# Designing an antibody Fv against a putative quinol monooxygenase

The site on this putative quinol monooxygenase from Aliamphritea posed a mixed chemical problem. Its mostly helical surface set aromatic and aliphatic side chains beside a neighboring lysine and aspartate, so a binder had to cover nonpolar ground while compensating charges that lost their water. All structures and outcomes here were computed, and however reasonable they seem, none was measured.

Target sequence: MAITRINQFQASSGNEENMQLFLLSLVPYISGSPGCISCEVLRNDDNPSQCIVLERWESKDAHRASVANFPQKDMHAAMVLFTTSPQGWYYSPVAEQAAI

Starting Fv: VH: EVQLQQSGPELVQPGASVKISCKTSGYSFLKLIMHWVKQSHGKSLEWIGGIIPVIDLPSYKQSFKDKATLTVDKSSSTAYMELNSLTSEDSAVYYCATQGLKYWGQGTLVTVSA VL: DILLTQSPAILSVSPGERVSFSCRASQSVGDWLHWFQQRINGSPRLLIEYVSESLSGIPSRFSGSGSGTDFTLTINSVESEDIADYYCQQTESLPETFGSGTKLEIK

Co-folded model of the target and the binder:
């Protein structure tokens, strides 16, 4: 069953564009990971210092495997771009929904 | 597979500058940060700094902030480190490394002659 | 900067012996502690990430343990190819730092 992963990011002062470019640079890795259906970086129009990465995965295990293969040390070093540690959650559809 | 190929050894005079290259072959999205590490003869490893290539954003250990300059050329998948105002204390092997220091270059020996 | 102290500076053992390398951090580094091997004239080689996670291709005789400030790399049966310098590294805080190293010798 497909699962949605939403990761939330808040840019540190002066790093709004740097954060956006950095998150976009991760899309090829995420999208190329086994079991990834889609990956999109979205900006909050009311607060452009906030972004989410909206991901669709075939399973939670596929997402966890992608995270395990990612260079976490380099991601940790890049935390200077953010005011707080990024947070993320899994979401399931409440009911089956028609595509538009 | 990621491979890092560094430029060859340098023999230089005090006060000169040297620019070391580190060419990456493999998938570019796998090099989140390019790191540079110094190893003086018979001594431990010392992190110099790293650069996030996609946004051209370097960071440095404070002691190297006025010594080293990190740059990238994304079109050639090559990272560079320039060391300025060389002294005998700068004689060392310099490594590039990426993916959280999983992949290392072969090292570049810099010898500063008196 | 976080200081990593490795002890002893030299370990001298016979083939087949179990050896342990100690790394002590000046403040907690959580699980952001990693181990490297460097043979003579070679580049450093990452053995263990995040205290205990072995890299692909690393012999099973290598293992890591510890937490917080005290960490150990263990080789449960030393082989001659293990002659090298061993370094711990922390990546909890910038600047990243390495320990002083422990040299492994075979008697």
């Amino acid at each position: 069953m497909a699962i949605t992963r939403i990761n939330q990011f808040q840019a540190s002062s002066g790093n709004e564009e740097n954060m956006q470019l950095f998150l976009l640079s991760l899309v090829p890795y995420i999208s190329g990971s086994p079991g990834c259906i889609s990956c999109e970086v979205l900006r909050n129009d009311d607060n452009p210092s906030q972004c989410i990465v909206l991901e669709r995965w075939e399973s939670k295990d596929a997402h966890r495997a992608s995270v395990a293969n990612f260079p976490q040390k380099d991601m940790h070093a890049a935390m200077v771009l953010f005011t707080t540690s990024p947070q993320g959650w899994y979401y399931s559809p409440v009911a089956e929904q028609a595509a538009i | 597979e990621v491979q890092l190929q560094q430029s060859g050894p340098e023999l230089v005079q005090p006060g000169a500058s040297v620019k070391i290259s580190c060419k990456t072959s493999g998938y570019s999205f796998l090099k989140l940060i390019m790191h540079w590490v110094k190893q003086s003869h018979g001594k431990s490893l010392e992190w110099i700094g790293g650069i996030i290539p996609v946004i051209d954003l370097p960071s440095y250990k404070q002691s190297f902030k006025d010594k080293a300059t990190l740059t990238v050329d994304k079109s050639s998948s090559t990272a560079y480190m320039e060391l300025n105002s060389l002294t005998s204390e700068d004689s060392a092997v310099y490594y590039c490394a990426t993916q959280g220091l999983k992949y290392w270059g072969q090292g570049t020996l810099v010898t500063v002659s008196a | 900067d976080i200081l990593l102290t490795q002890s002893p500076a030299i370990l001298s053992v016979s083939p087949g012996e179990r050896v342990s390398f100690s790394c002590r951090a000046s403040q907690s580094v959580g699980d952001w502690l990693h181990w490297f091997q460097q043979r003579i004239n070679g580049s450093p080689r990452l053995l263990i990430e995040y205290v205990s996670e072995s890299l692909s291709g690393i012999p099973s005789r290598f293992s890591g343990s510890g937490s917080g400030t005290d960490f150990t790399l263990t080789i449960n049966s030393v082989e001659s190819e293990d002659i090298a310098d061993y370094y711990c590294q922390q990546t909890e805080s910038l600047p990243e730092t390495f320990g002083s190293g422990t040299k492994l010798e075979i008697k």

Binder residues carry the label VH or VL, and unlabelled residues belong to the target. Numbering runs sequentially along each chain and follows no antibody scheme.

## Mutant 1

VH F29Y, VH I33L, VH I55F and VL E49L together were predicted to weaken binding greatly. Originally, VH F29 in CDR-H1 lay against Y29, VH I33 met D74 and A77, VH I55 in CDR-H2 touched N18, L21 and L81, and the framework residue VL E49 formed a salt bridge with K73. Leucine could not keep that charge pair, but without a reliable model of the complex the cause remained open.

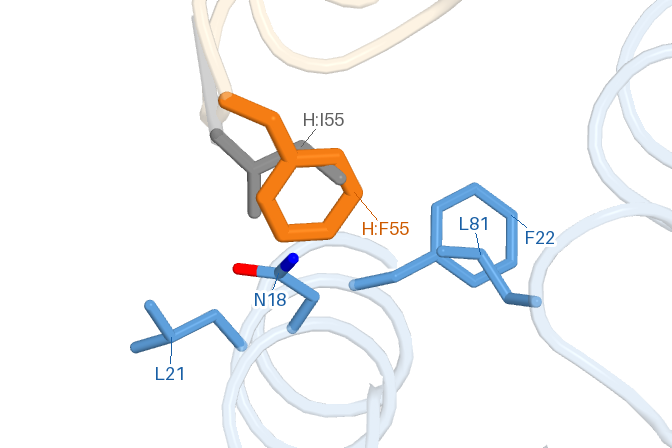
VH I55F beside target N18, L21, F22 and L81, with the old side chain gray, the new one orange and target residues blue. These views use one predicted model apiece and draw its polar contacts as dashes; some don't hold up in repeat predictions, and the text doesn't count them.

## Mutant 2

The predicted effect of VL H34I with VL E49D was negative. Isoleucine in CDR-L1 still touched K73, as histidine had, while aspartate kept the salt bridge but lost glutamate's packing against that lysine. Reach may therefore have mattered as well as charge, although the two substitutions were not separated.

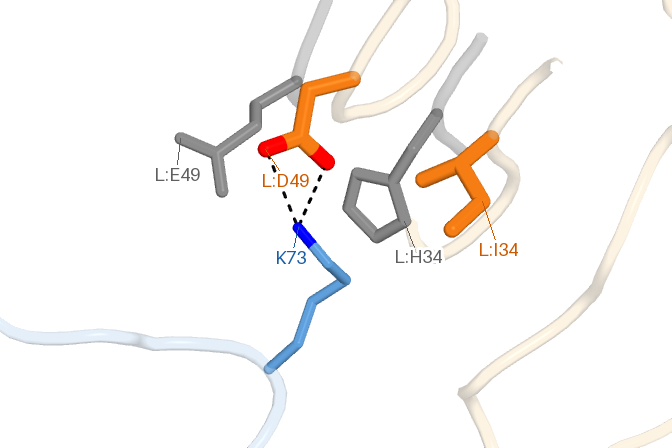
VL E49D and VL H34I around target K73.

## Mutant 3

With VH L32I, VH I55F, VL Y50M and VL L94K, the modelled interface deteriorated sharply. VH L32 in CDR-H1 had nestled among F22, F70, P71, D74 and M75, and VL Y50 in CDR-L2 had hydrogen-bonded to the K73 backbone. Altered branching and the missing hydroxyl were possible liabilities, but the mutant could not be placed reliably.

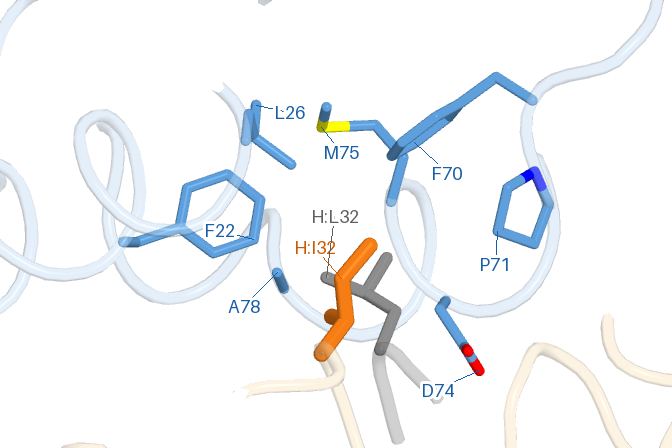
VH L32I among target F22, F70, P71, D74 and M75.

## Mutant 4

VH I52V, VH G100T and VL Y50D were computed to be highly unfavorable. VH I52 in CDR-H2 had rested on F22 and A78, while the backbone of VH G100 in CDR-H3 bonded to K73 and D74. No dependable binding geometry emerged, even with an acid replacing the tyrosine beside K73.

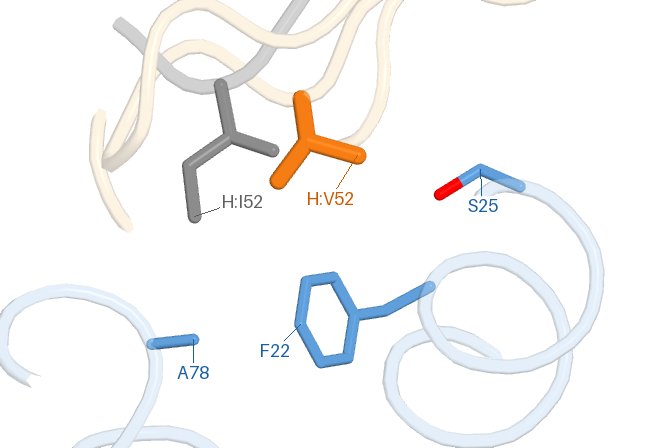
VH I52V near target F22, S25 and A78.

## Mutant 5

VH F29E plus VH G100H was expected to hurt. Glutamate touched P28 in place of Y29. Histidine added packing against K73 and D74 and a hydrogen bond to D74, but the backbone bond to K73 disappeared, as did packing of VL E49 against K73 and VH L32 against M75. Its bulk may have disturbed its neighbors.

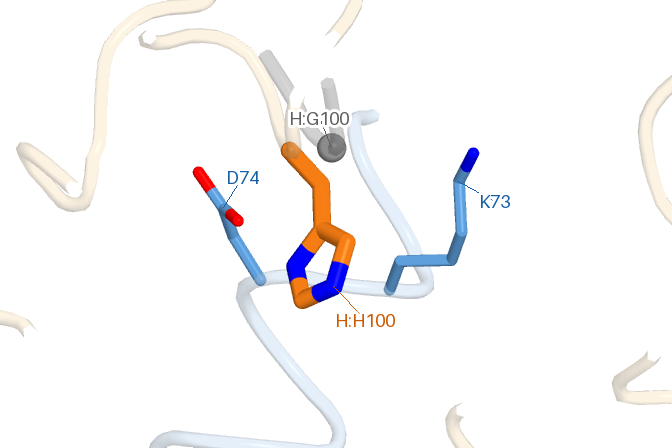
VH G100H beside target K73 and D74.

## Mutant 6

Combining VH L30N, VH V54P, VL Y50W and VL L94F had a strongly negative predicted effect. VH L30 had contacted Y29, VH V54 had met S25, and VL L94 in CDR-L3 had only grazed A77. Proline might have distorted CDR-H2, or tryptophan crowded K73, but the model was too uncertain to tell.

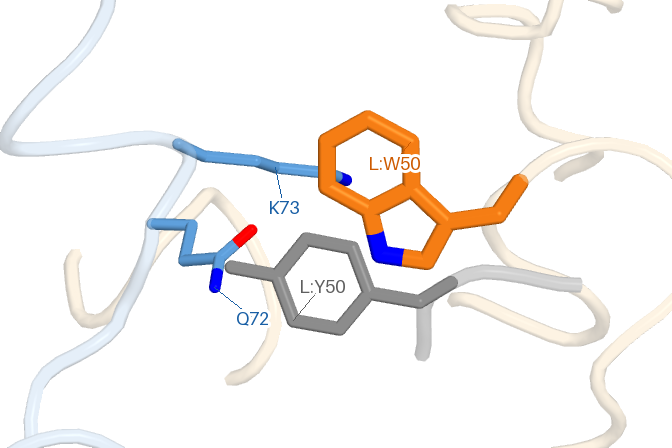
VL Y50W next to target Q72 and K73.

## Mutant 7

VH F29T, VH D56S and VH Q99N were predicted to strengthen binding, and all were carried forward. In CDR-H3, glutamine had merely brushed D74, whereas VH N99 made a backbone hydrogen bond to it. Threonine gave up most of the contact with Y29, and VH position 56 made no stable contact in either form. The new bond was a plausible explanation, though it was not tested alone.

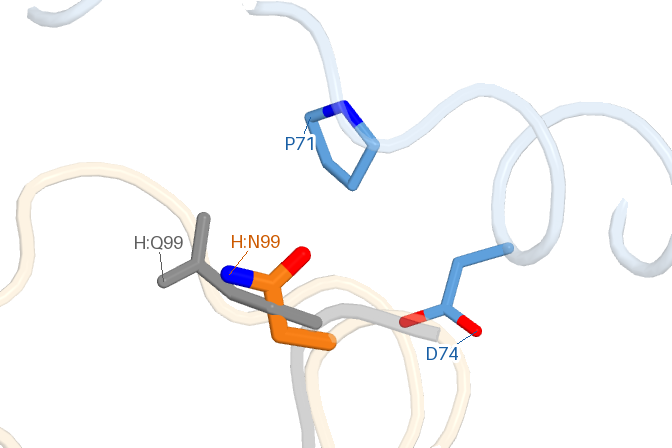
VH Q99N with target P71 and D74.

## Mutant 8

VH L30R, VH L32P and VL Y50R were expected to hurt severely. In the best design so far, the two CDR-H1 leucines covered a largely nonpolar patch including F22, Y29, F70 and P71. No trustworthy complex resulted, so it could only be inferred that this cover suffered or that arginine was unwelcome beside the positive K73.

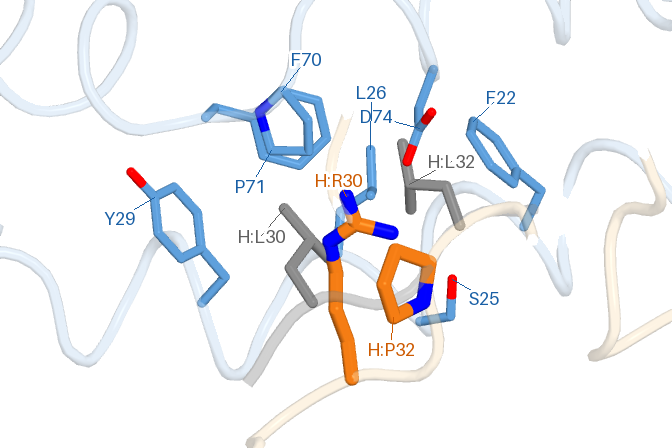
VH L30R and VH L32P facing target F22, Y29, F70 and P71.

## Mutant 9

With VH K31L and VH L57F, the modelled interface improved, giving a new best design so far. Leucine at VH 57 in CDR-H2 had scarcely reached N15, N18 and L81, but phenylalanine lay against these and V80. Neither residue at VH 31 engaged the target steadily. The ring's wider coverage probably outweighed losing the backbone bond from VH I33 to D74 and the contact of VH V54 with F22.

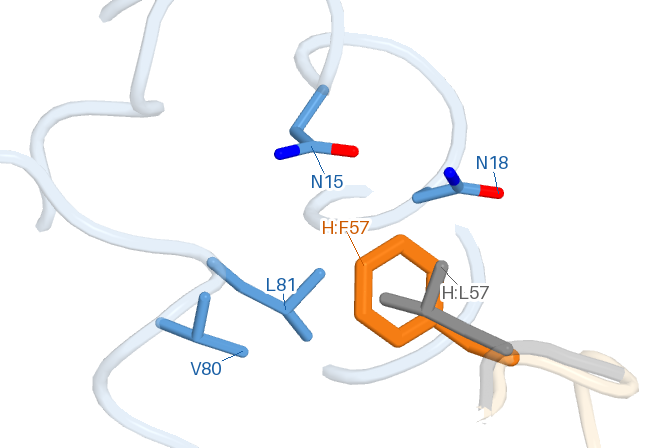
VH L57F beside target N15, N18, V80 and L81.

## Mutant 10

VH T29Y, VH F57L, VH N99G and VH G100S were computed to be unfavorable. Tyrosine gained P28 and Y29, and serine kept glycine's backbone bonds while adding a bond to D74. However, leucine retained only L81, VH G99 lost its bond to D74, and VH L32 and VH I52 shed nonpolar contacts. The gains apparently could not repay those losses.

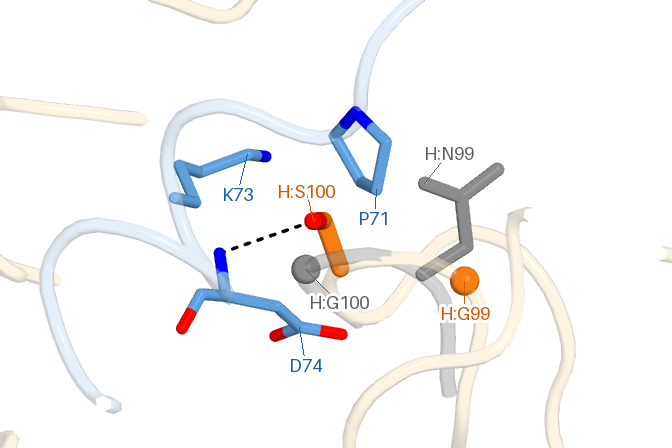
VH G100S and VH N99G near target P71, K73 and D74.

## Mutant 11

A large weakening of binding was predicted for VH I55F, VH F57R and VH N99R. One arginine replaced the ring covering V80 and L81, and the other replaced a bonding partner of D74. The new contacts could not be established, as with both earlier mutants containing VH I55F, hinting at limited room beside L21.

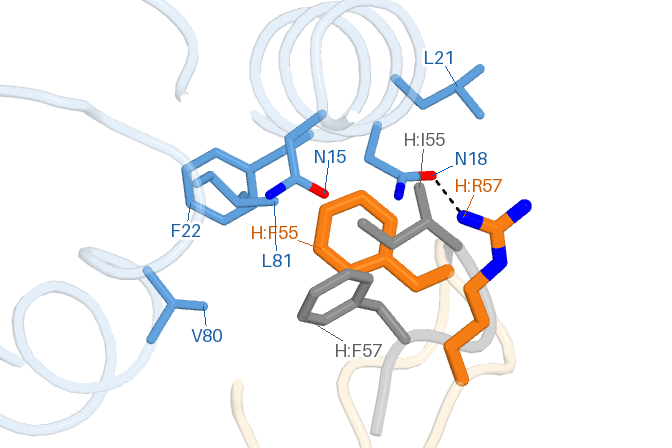
VH I55F and VH F57R with target N15, N18, L21, F22, V80 and L81.

## Mutant 12

VH L32I, VH I52R, VH V54I and VL L94V made the modelled interface deteriorate greatly. VH I32 kept only F70 of leucine's partners, VH R52 lost A78, and VH L30 came away from F70 and P71. VH I54 reached P28, while VL V94 had no steady partner. The erosion of central hydrophobic packing probably dominated.

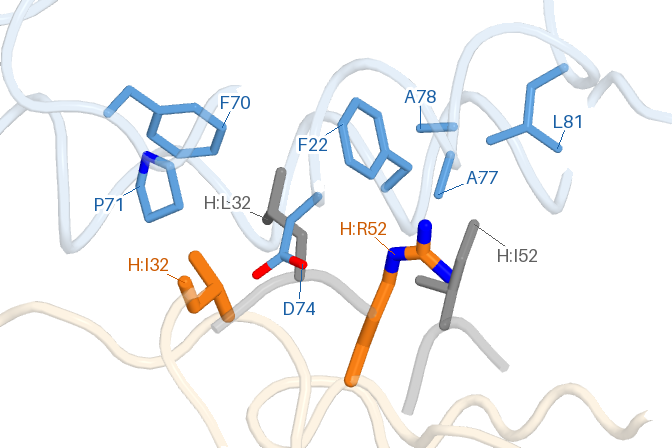
VH L32I and VH I52R among target F22, F70, P71, D74 and A78.

## Mutant 13

For VH L30V with VH F57W, the predicted effect was negative. Valine preserved contact with Y29, F70 and P71. Tryptophan kept N15, V80 and L81 but lost N18, and nearby VH I55 lost F22. The larger ring may have fitted less well, although valine could also have contributed.

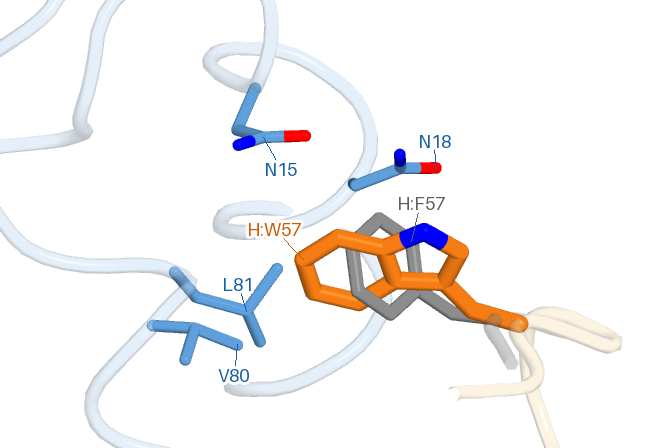
VH F57W against target N15, N18, V80 and L81.

## Mutant 14

VH N99K and VL T91D were computed to be very unfavorable. Despite its complementary charge, lysine hardly met D74 and lost asparagine's backbone bond. In CDR-L3, where threonine had skimmed K73 and H76, aspartate gained a backbone bond to H76. Meanwhile VH L30 lost Y29, F70 and P71, suggesting a costly shift of CDR-H1.

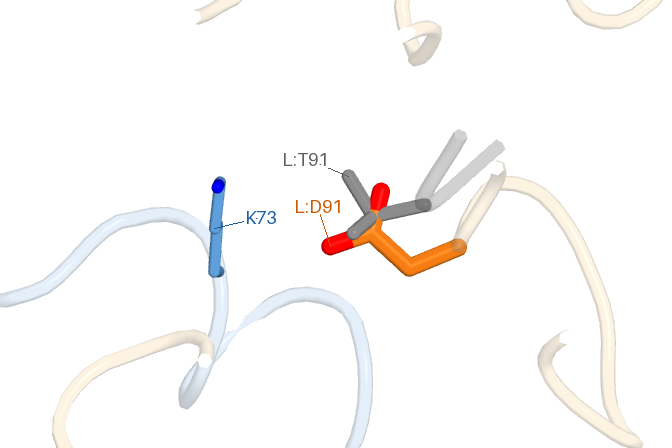
VL T91D near target K73.

## Mutant 15

VH L30Y, VH I33L and VH I52V were predicted to weaken binding substantially. Tyrosine bonded to S25 and reached L26 but left P71. VH L33 lost A77 and VH V52 lost A78. Alanines offer little surface, so touching them may have depended on the shape of the original isoleucines.

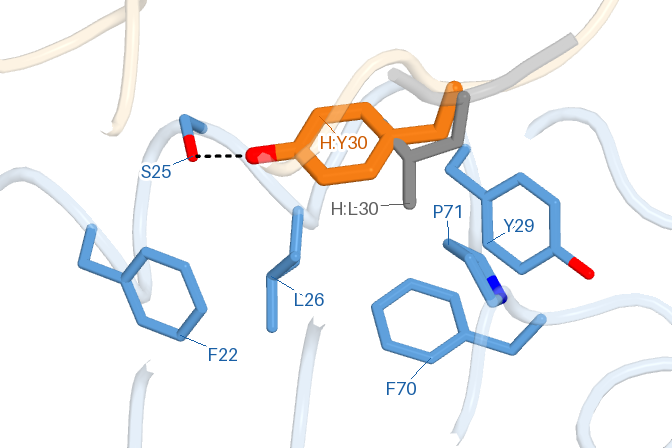
VH L30Y beside target S25, L26, Y29, F70 and P71.

## Mutant 16

VH S28T, VH T29N, VH L30P and VH I55V were expected to help, and all joined the best design so far. Unlike threonine, VH N29 bonded to the N69 backbone and touched P71. Proline kept leucine's partners, perhaps while stiffening CDR-H1, and VH T28 made no lasting contact. VH V55 relinquished F22 and L81, but VH V54 and VH I52 respectively picked them up. No single substitution could be credited.

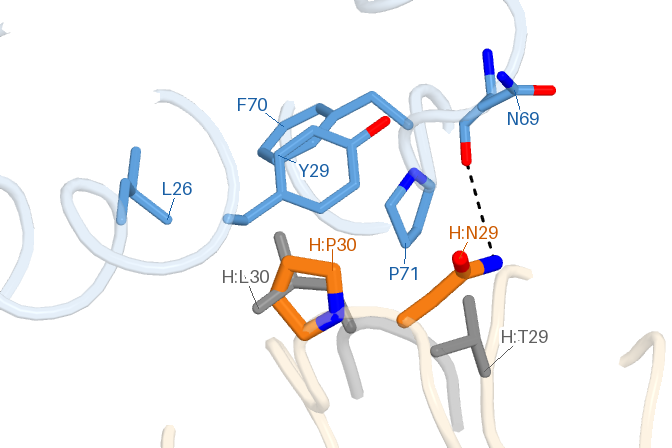
VH L30P and VH T29N with target Y29, N69, F70 and P71.

## Mutant 17

The predicted effect of VH F57Y, VH G100S, VL T91K and VL E92N was strongly negative. VH F57 had covered N15, V80 and L81, and VL E92 had made a backbone bond to H76. A more positive CDR-L3 may have repelled K73, but there was no credible structure to support that reading.

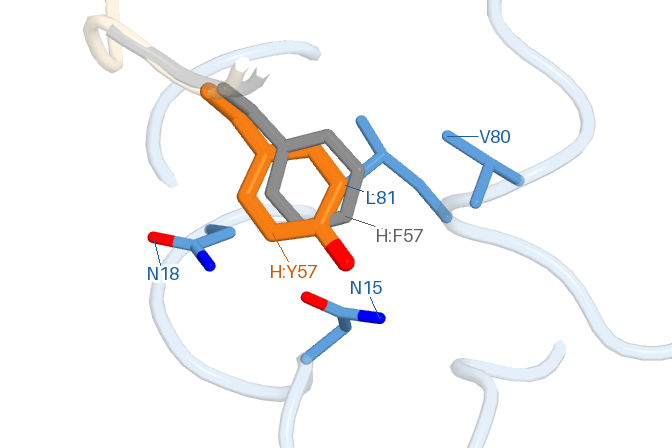
VH F57Y near target N15, N18, V80 and L81.

## Mutant 18

Pairing VH L32Y with VL E49L was expected to hurt greatly. Tyrosine added bulk where leucine had fitted among F22, F70, D74 and M75, and the VL substitution removed the salt-bridge partner of K73. Either could have been responsible, as the binding arrangement was left unresolved.

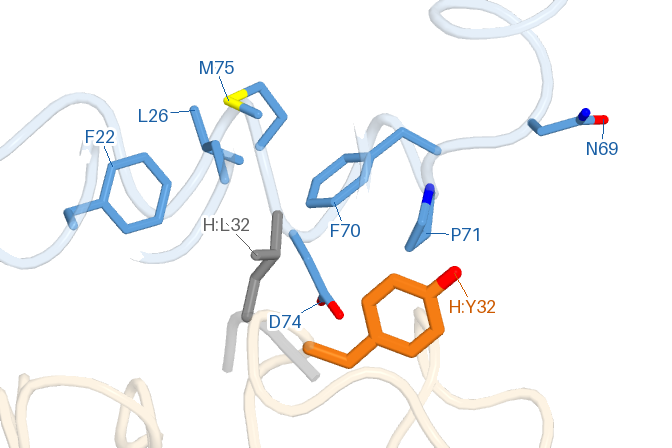
VH L32Y among target F22, F70, P71, D74 and M75.

## The final design and what the predictions favored

Mutant 16 was the best overall and was computed to be far more favorable than the start. It carried S28T, F29N, L30P, K31L, I55V, D56S, L57F and Q99N, all in VH, and its interface was modelled with confidence.

Final Fv: VH: EVQLQQSGPELVQPGASVKISCKTSGYTNPLLIMHWVKQSHGKSLEWIGGIIPVVSFPSYKQSFKDKATLTVDKSSSTAYMELNSLTSEDSAVYYCATNGLKYWGQGTLVTVSA VL: DILLTQSPAILSVSPGERVSFSCRASQSVGDWLHWFQQRINGSPRLLIEYVSESLSGIPSRFSGSGSGTDFTLTINSVESEDIADYYCQQTESLPETFGSGTKLEIK

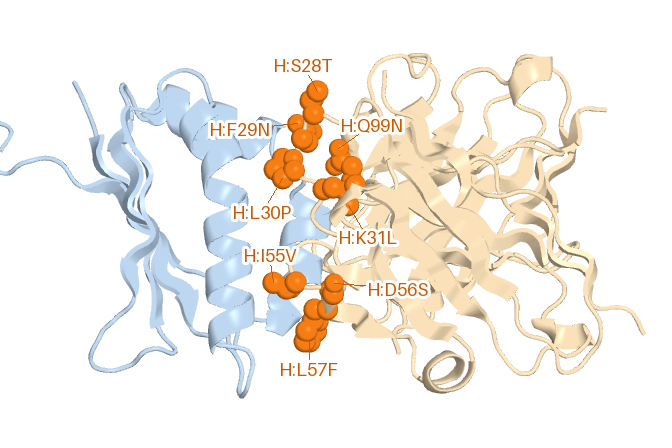
The final complex, with the target pale blue, the binder pale orange and side chains that differ from the start as orange spheres.

The predictions favored closely fitted nonpolar side chains across the hydrophobic surface: VH L32 against F22, F70 and M75, VH I33 and VH I52 over A77 and A78, and VH F57 on V80 and L81. Compact VH P30, VH V54 and VH V55 completed this cover, with VH N29 offering a hydrogen bond to N69.

At the charged pair, they favored hydrogen bonds to D74 from VH H35 and the backbones of VH N99 and VH G100. K73 was best served by the long acidic side chain of VL E49 amid the rings of VL W32, VL H34 and VL Y50.

Because substitutions always came in groups, the warnings remained provisional. The predictions argued against replacing VH L32, VH G100, VL E49 or VL Y50, against phenylalanine at VH 55, and against positive charge at VH 30, 52, 57 or 99. They also discouraged gaining a local contact at the expense of the existing hydrophobic packing.